Biochemist: The target is the bacterial Cys-tRNA(Pro)/Cys-tRNA(Cys) deacylase.

Target sequence: MGGEGDFPTTPAIRALKAAQVAYTAHQYAYEPHGGTAQCARQMGIPEHHVVKTIVLKTSEGKPLVMLMHGDAEISLNKLARILGVKRVETCTVEEAERTSGYFVGGTSPFGFRKRVPVYAEASIFDLDWIVINGGARGFFVKIAPEILRTVAAAEPVEAKQSDAPGGSAKA

Starting minibinder: MSEEEKRKMLNELVKFINEYVAKYGEIPYKVPKEVIKEELKKQGYPEELLEEGVDYIQDFLREMF

This is the structural model for those sequences.
Amino acid sequence: MGGEGDFPTTPAIRALKAAQVAYTAHQYAYEPHGGTAQCARQMGIPEHHVVKTIVLKTSEGKPLVMLMHGDAEISLNKLARILGVKRVETCTVEEAERTSGYFVGGTSPFGFRKRVPVYAEASIFDLDWIVINGGARGFFVKIAPEILRTVAAAEPVEAKQSDAPGGSAKA
Amino acid sequence: MSEEEKRKMLNELVKFINEYVAKYGEIPYKVPKEVIKEELKKQGYPEELLEEGVDYIQDFLREMF
Repeated sequence: MGGEGDFPTTPAIRALKAAQVAYTAHQYAYEPHGGTAQCARQMGIPEHHVVKTIVLKTSEGKPLVMLMHGDAEISLNKLARILGVKRVETCTVEEAERTSGYFVGGTSPFGFRKRVPVYAEASIFDLDWIVINGGARGFFVKIAPEILRTVAAAEPVEAKQSDAPGGSAKA
Repeated sequence: MSEEEKRKMLNELVKFINEYVAKYGEIPYKVPKEVIKEELKKQGYPEELLEEGVDYIQDFLREMF
């Protein structure tokens, strides 16, 4: 039983259970504006191990997902070049939620409403474990990163924003 | 502001940010605060909400990027 009866049942949890993969569930009181830094603090882990799930779109309006370390930023220009598209843009709140089936702040790459391409920063796969949203605000799962490939069909890319001035991942 | 009002503000600001980034090549969360404040004024938001609006869009974009 553990704490499973106390955690939300989300499409992500159903997908992980259907795939019979190992995970642990974690929850804390959600704070607006807290982000992956709040997750890292609450769980006592490096923010580098927290993976954020970002719904984006091409300039033609085609949605996609990028998975990135919590302490790093996505280079939209690098991602556009990798994908061979003119531009990659931020989704509105409405677009992101309609695409994923989750509320912003609770987006998981598992159990998406719409089938979309999923990409992940390649260095995520160098880690032994990650923490990623479980499909509700303040709700996270700890998993092996290869589960992103097997359950979310994530493709590794190198789209992290460089640390050079003007493009740094400043806090 | 209500949650519905915040969502409307964020949706419109994201559209503005996308256009701005397309024109000037900036990183979305690096768009200057004064540029965002001017856009909020154009959209009709009162002076007392400008800093709050900047905080909303910047927090949203940092969560997204």

Structural biologist: All structures and binding outcomes here are predictions from modeled complexes, not measurements.

Biochemist: What happens when binder leucine 10 goes to glycine, valine 14 to leucine and alanine 22 to glutamine?

Structural biologist: This step is predicted to be deleterious. The original residues rest against target Val93, Thr90, Thr92 and Arg87, but the variant cannot be placed reliably. Glycine may loosen the first helix, though the substitutions aren't separated. The starting sequence remains the working design.

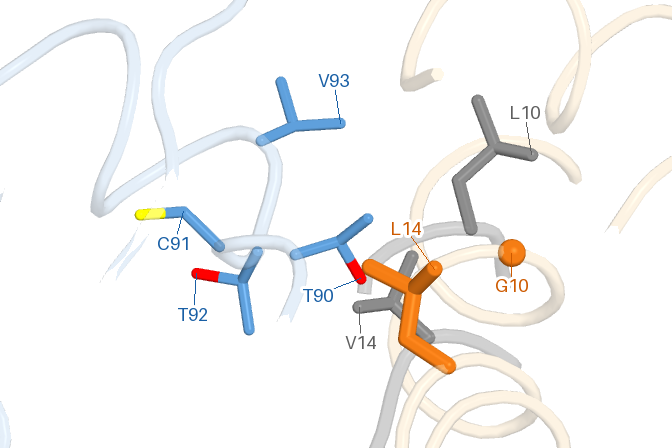
Valine 14 to leucine and leucine 10 to glycine near target Thr90 and Val93, with old side chains gray, new ones orange and target residues blue. These views use one predicted model apiece and draw its polar contacts as dashes; some don't hold up in repeat predictions, and the text doesn't count them.

Biochemist: What about valine 14 to threonine with phenylalanine 65 to isoleucine?

Structural biologist: The pair is predicted to be neutral and isn't kept. Thr14 meets target Thr90 and Thr92, as the similarly shaped valine does. Terminal Ile65 only grazes target Ile54, giving up phenylalanine's contacts with Lys52, Leu56, Leu76 and Thr90, which may therefore be dispensable.

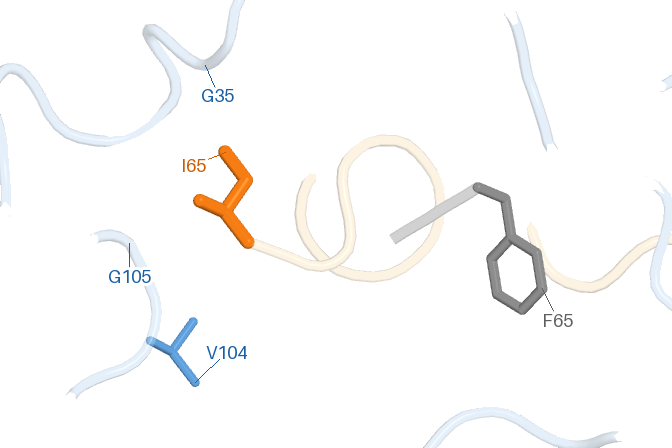
Phenylalanine 65 to isoleucine near target Gly35 and Val104, with the old binder overlaid on the new pose.

Biochemist: And isoleucine 27 to valine, phenylalanine 60 to leucine and methionine 64 to isoleucine?

Structural biologist: That makes a poorer predicted binder. Originally, binder Ile27 touches target Gln161, Phe60 covers Val93 and Val104, and Met64 meets Ile54. Shorter side chains might not reach these partners, but the variant has no dependable pose to check.

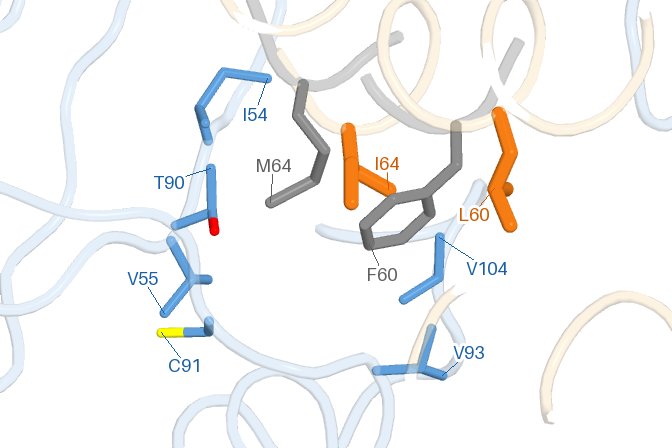
Methionine 64 to isoleucine and phenylalanine 60 to leucine near target Ile54, Val93 and Val104.

Biochemist: How do proline 28 to aspartate and methionine 64 to glutamine fare?

Structural biologist: They are computed to be strongly favorable, and both enter the working design. Where Pro28 simply leans on target Leu76, Asp28 hydrogen-bonds to Ser75 and the backbone of Leu76 and Asn77. Binder Gln64 keeps methionine's contact with target Ile54 and adds hydrogen bonds to Thr90 and the backbone of Val55 and Gly105. These polar loop residues plausibly satisfy groups that nonpolar side chains cannot. The binder also shifts, and its Glu3 gains a salt bridge to target Arg137.

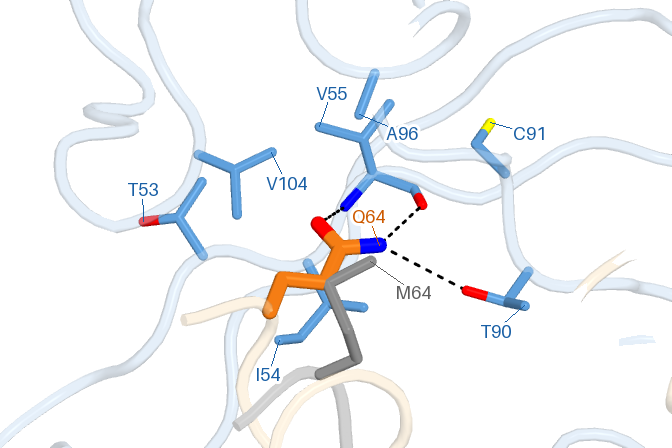
Methionine 64 to glutamine near target Ile54, Val55 and Thr90.

Biochemist: What of valine 14 to threonine, isoleucine 27 to glutamate and phenylalanine 60 to tyrosine?

Structural biologist: The predicted effect is positive, and all three join the working design. Tyr60, in the third helix, retains the ring's packing against target Val93 and Val104 and adds hydrogen bonds to the backbone of Cys91, Thr92 and Val93, presumably through its hydroxyl. Ile27 only packs against target Leu76 and Asn77, whereas Glu27 hydrogen-bonds along Ser75 to Asn77, and binder Asp28 turns to target Thr90. Thr14 keeps valine's contacts, so the other two seem likelier contributors.

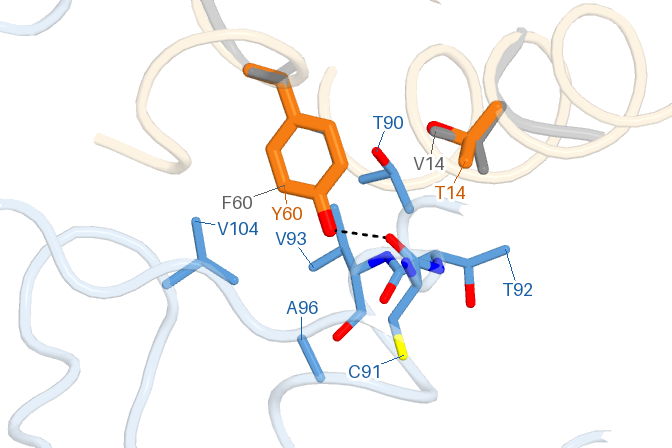
Phenylalanine 60 to tyrosine and valine 14 to threonine beside target Thr90 through Val93.

Biochemist: From there, glutamate 27 to aspartate and phenylalanine 65 to isoleucine?

Structural biologist: This is expected to make little difference, so the working design stands. The shorter Asp27 makes fewer hydrogen bonds, but still reaches the target's Leu76 backbone and picks up Gln161. Ile65 lies against target His33 and Gly35, where phenylalanine now meets Tyr30 and Gly35.

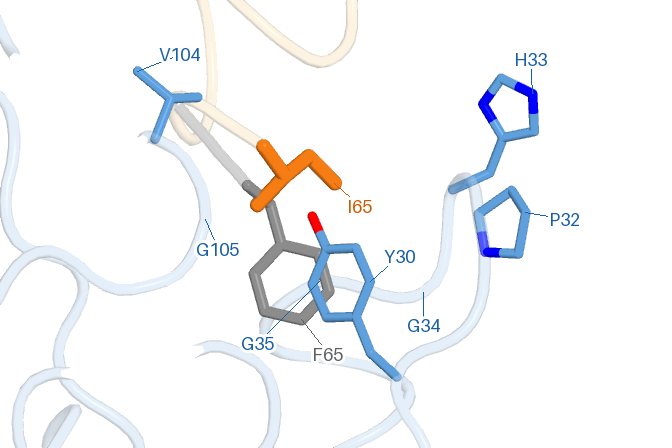
Phenylalanine 65 to isoleucine near target Tyr30, His33 and Gly35.

Biochemist: Suppose glutamate 27 to aspartate comes with arginine 62 to aspartate and glutamate 63 to methionine?

Structural biologist: That is predicted to be strongly deleterious. Arg62 forms a salt bridge with target Glu73, and Asp62 puts a negative charge there instead. Met63 loses glutamate's hydrogen bonds to target Thr36. Since Asp27 is tolerated in the previous step, these two third-helix changes are the likelier causes.

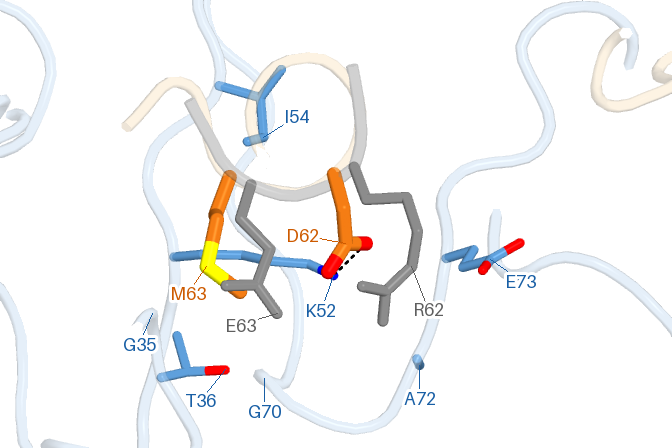
Glutamate 63 to methionine and arginine 62 to aspartate near target Thr36, Lys52 and Glu73.

Biochemist: And alanine 22 to threonine with phenylalanine 65 to tyrosine?

Structural biologist: The pair is computed to be unfavorable. Thr22 adds a hydrogen bond to target Arg87, and Tyr65 adds others to Gln38 and the Glu31 backbone. However, binder Glu27 loses its bonds to target Ser75 and Leu76, which may outweigh those gains.

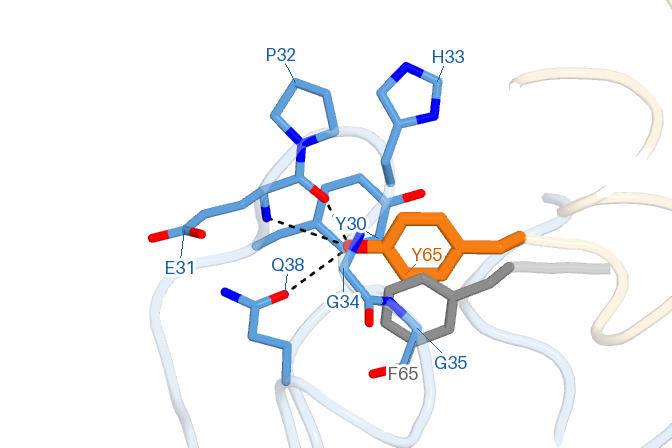
Phenylalanine 65 to tyrosine near target Tyr30, Glu31 and Gln38.

Biochemist: What follows from asparagine 18 to methionine, glutamate 27 to lysine and glutamine 64 to tyrosine?

Structural biologist: A much poorer predicted binder, with no trustworthy placement. All three original residues hydrogen-bond to target backbone, including Thr90, Leu76 and Val55 respectively. Removing an amide, reversing a charge or adding a bulky ring could each disrupt that.

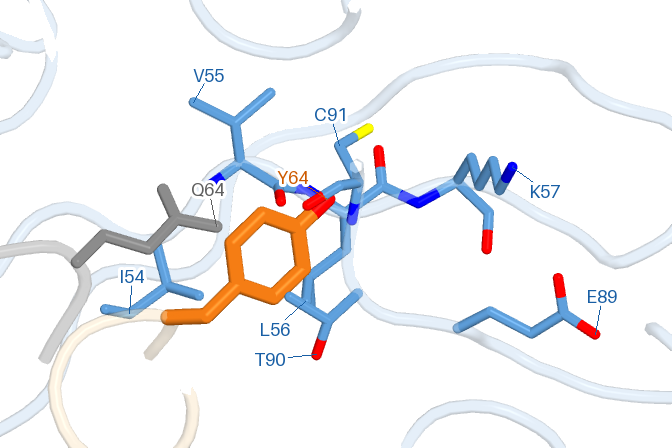
Glutamine 64 to tyrosine near target Ile54 and Val55, with the variant overlaid on the earlier pose.

Biochemist: How about glutamate 27 to asparagine, tyrosine 60 to valine and arginine 62 to aspartate?

Structural biologist: These are expected to hurt badly. They remove the carboxylate beside target Ser75, the ring on Val93 and the positive charge paired with Glu73. The modeled pose is too uncertain to show which loss matters most.

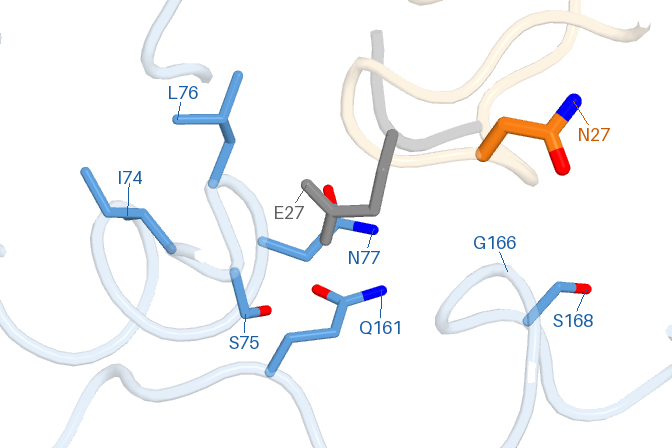
Glutamate 27 to asparagine near target Ser75, Leu76 and Asn77.

Biochemist: What if aspartate 28 returns to proline and glutamine 64 to methionine?

Structural biologist: The predicted effect is negative. Pro28 still touches target Leu76 but loses the hydrogen bond to Thr90. Met64 merely brushes target Val104 and Gly105, without glutamine's backbone bonds. This supports a role for polar contacts at this pair of positions.

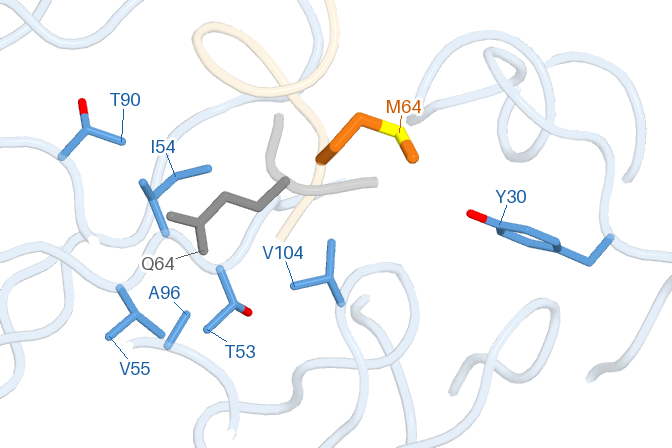
Glutamine 64 to methionine near target Ile54, Val55 and Val104.

Biochemist: And lysine 30 to glycine, aspartate 59 to phenylalanine and tyrosine 60 to histidine?

Structural biologist: This step is computed to be highly unfavorable. His60 still reaches target Cys91 and Val93, but loses Thr90, Thr92 and Val104. Phe59 swaps a hydrogen bond to target His33 for packing. Binder Lys30 has little contact to lose, though glycine might make its loop floppier.

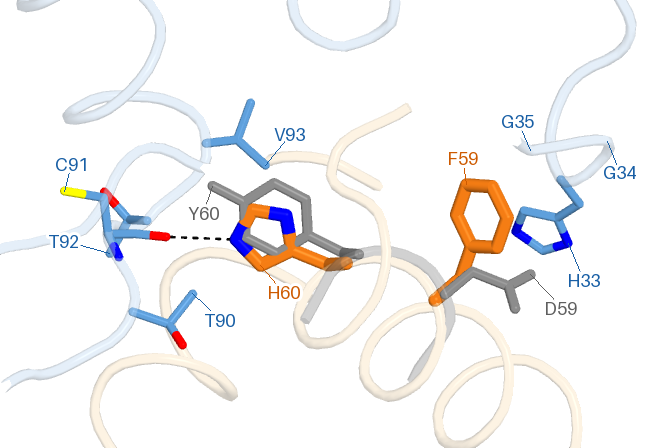
Tyrosine 60 to histidine and aspartate 59 to phenylalanine near target His33, Cys91 and Val93.

Biochemist: What do aspartate 55 to leucine and tyrosine 56 to leucine do?

Structural biologist: They are predicted to be neutral and aren't adopted. Binder position 55 hardly reaches target His33 either way, and Leu56 lies against it as tyrosine does, so an aromatic ring seems unnecessary there.

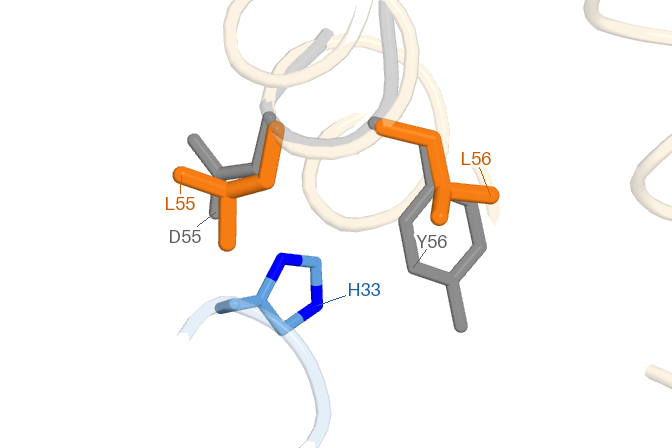
Tyrosine 56 to leucine and aspartate 55 to leucine beside target His33.

Biochemist: Consider threonine 14 to asparagine, alanine 22 to tyrosine and glutamate 27 to methionine.

Structural biologist: The predicted effect is strongly negative. Met27 loses glutamate's hydrogen bonds and only skims target Gln161. Binder Asn14 and Tyr22 keep their target neighbors, but the pose moves and binder Asn11 loses its bonds to the target's Val93 and Glu94 backbone. Both losses may contribute.

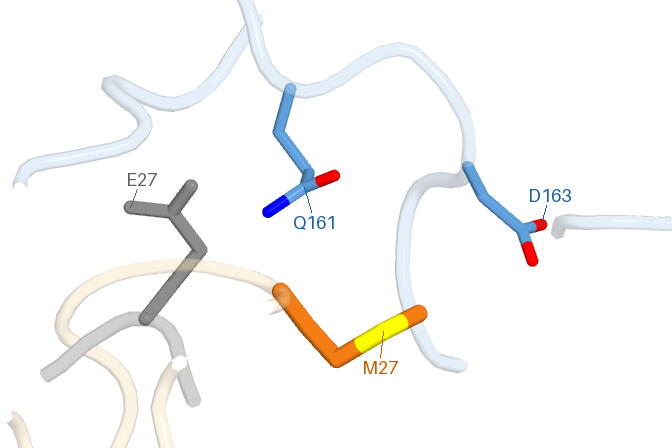
Glutamate 27 to methionine near target Gln161 and Asp163, with the old binder overlaid on the new pose.

Biochemist: What about asparagine 11 to aspartate, asparagine 18 to methionine and arginine 62 to lysine?

Structural biologist: Together they are expected to hurt. Asp11 preserves asparagine's hydrogen bonds, but Met18 loses the one to the target's Thr90 backbone. Lys62 touches target Glu73 without forming the salt bridge, so positive charge alone may not replace arginine's reach.

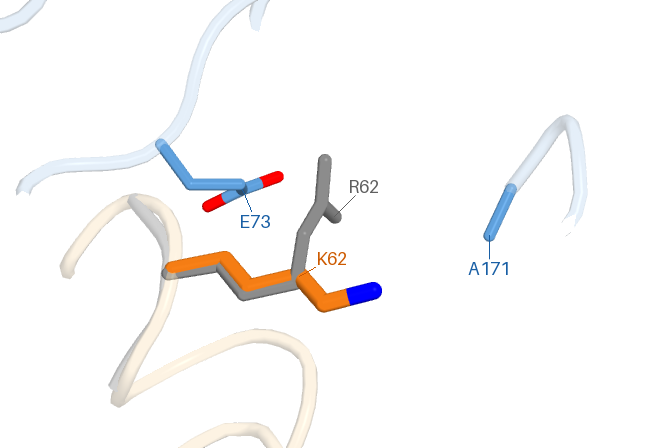
Arginine 62 to lysine near target Glu73.

Biochemist: And glutamate 27 to serine, aspartate 28 to proline and glutamine 64 to methionine?

Structural biologist: This variant is a far poorer predicted binder. Pro28 and Met64 touch target Leu76 and Ile54 without hydrogen bonding, and Ser27 finds no stable partner. The same two reversions cost less with Glu27 present, suggesting that its bonds to the target's Ser75 to Asn77 segment matter.

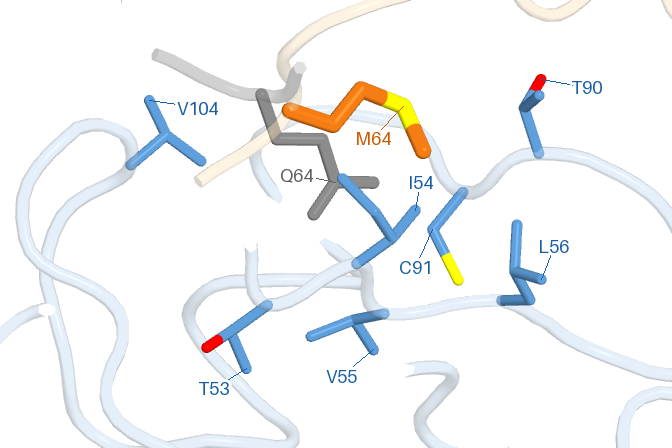
Glutamine 64 to methionine near target Ile54, Val55 and Thr90.

Biochemist: How does aspartate 28 to proline fare with tyrosine 60 to valine?

Structural biologist: It is predicted to be severely deleterious. Val60 keeps none of tyrosine's contacts, Pro28 loses the hydrogen bond to target Thr90, and the binder shifts. Valine is probably too short to fill tyrosine's place, though its effect isn't isolated.

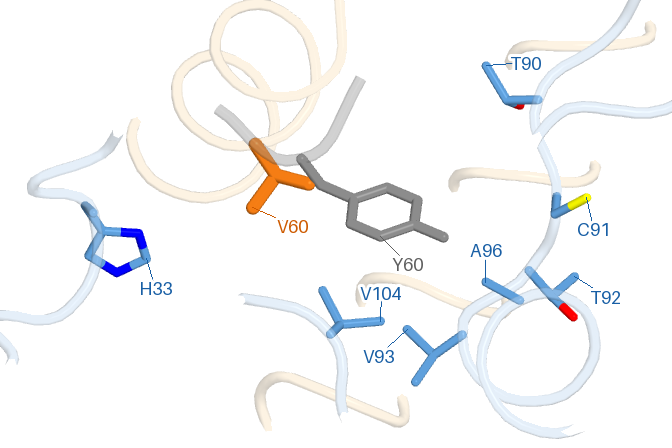
Tyrosine 60 to valine near target Cys91, Val93 and Val104.

Biochemist: Which design is best overall?

Structural biologist: The working design from the fifth step, a far better predicted binder than the start, with a confidently modeled interface. It carries valine 14 to threonine, isoleucine 27 to glutamate, proline 28 to aspartate, phenylalanine 60 to tyrosine and methionine 64 to glutamine.

Its sequence: MSEEEKRKMLNELTKFINEYVAKYGEEDYKVPKEVIKEELKKQGYPEELLEEGVDYIQDYLREQF

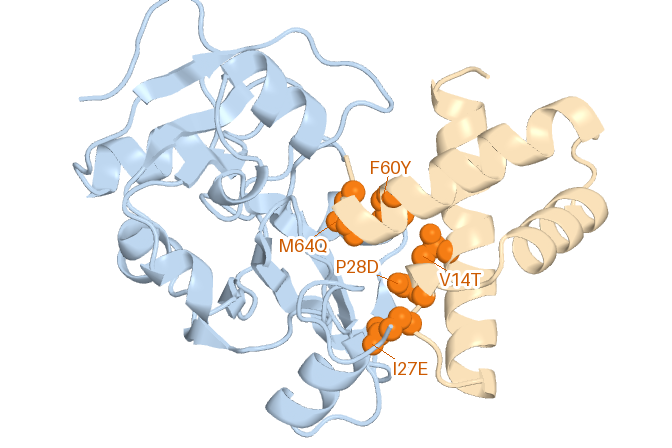
The final complex, with the target pale blue, the binder pale orange and side chains that differ from the start as orange spheres.

Biochemist: So what does this target want from a binder?

Structural biologist: The predictions favor side chains that combine packing with hydrogen bonds, especially to target backbone. That means tyrosine at binder position 60 against target Cys91 to Val93, glutamine at 64 against Val55, and an acidic residue at 27 beside Leu76, supported by aspartate at 28. They also favor keeping binder Arg62 paired with target Glu73, Glu63 with Thr36, and the first helix's backbone-binding groups at 11 and 18. Leucines at 55 and 56 and isoleucine at 65 appear tolerated.

Designs score poorly with smaller side chains at 60, aspartate at 62, methionine or tyrosine at 64, or no acid at 27. Since the substitutions come in groups, these preferences are inferences, and extra contacts at one spot need not improve predicted binding when hydrogen bonds are lost at another.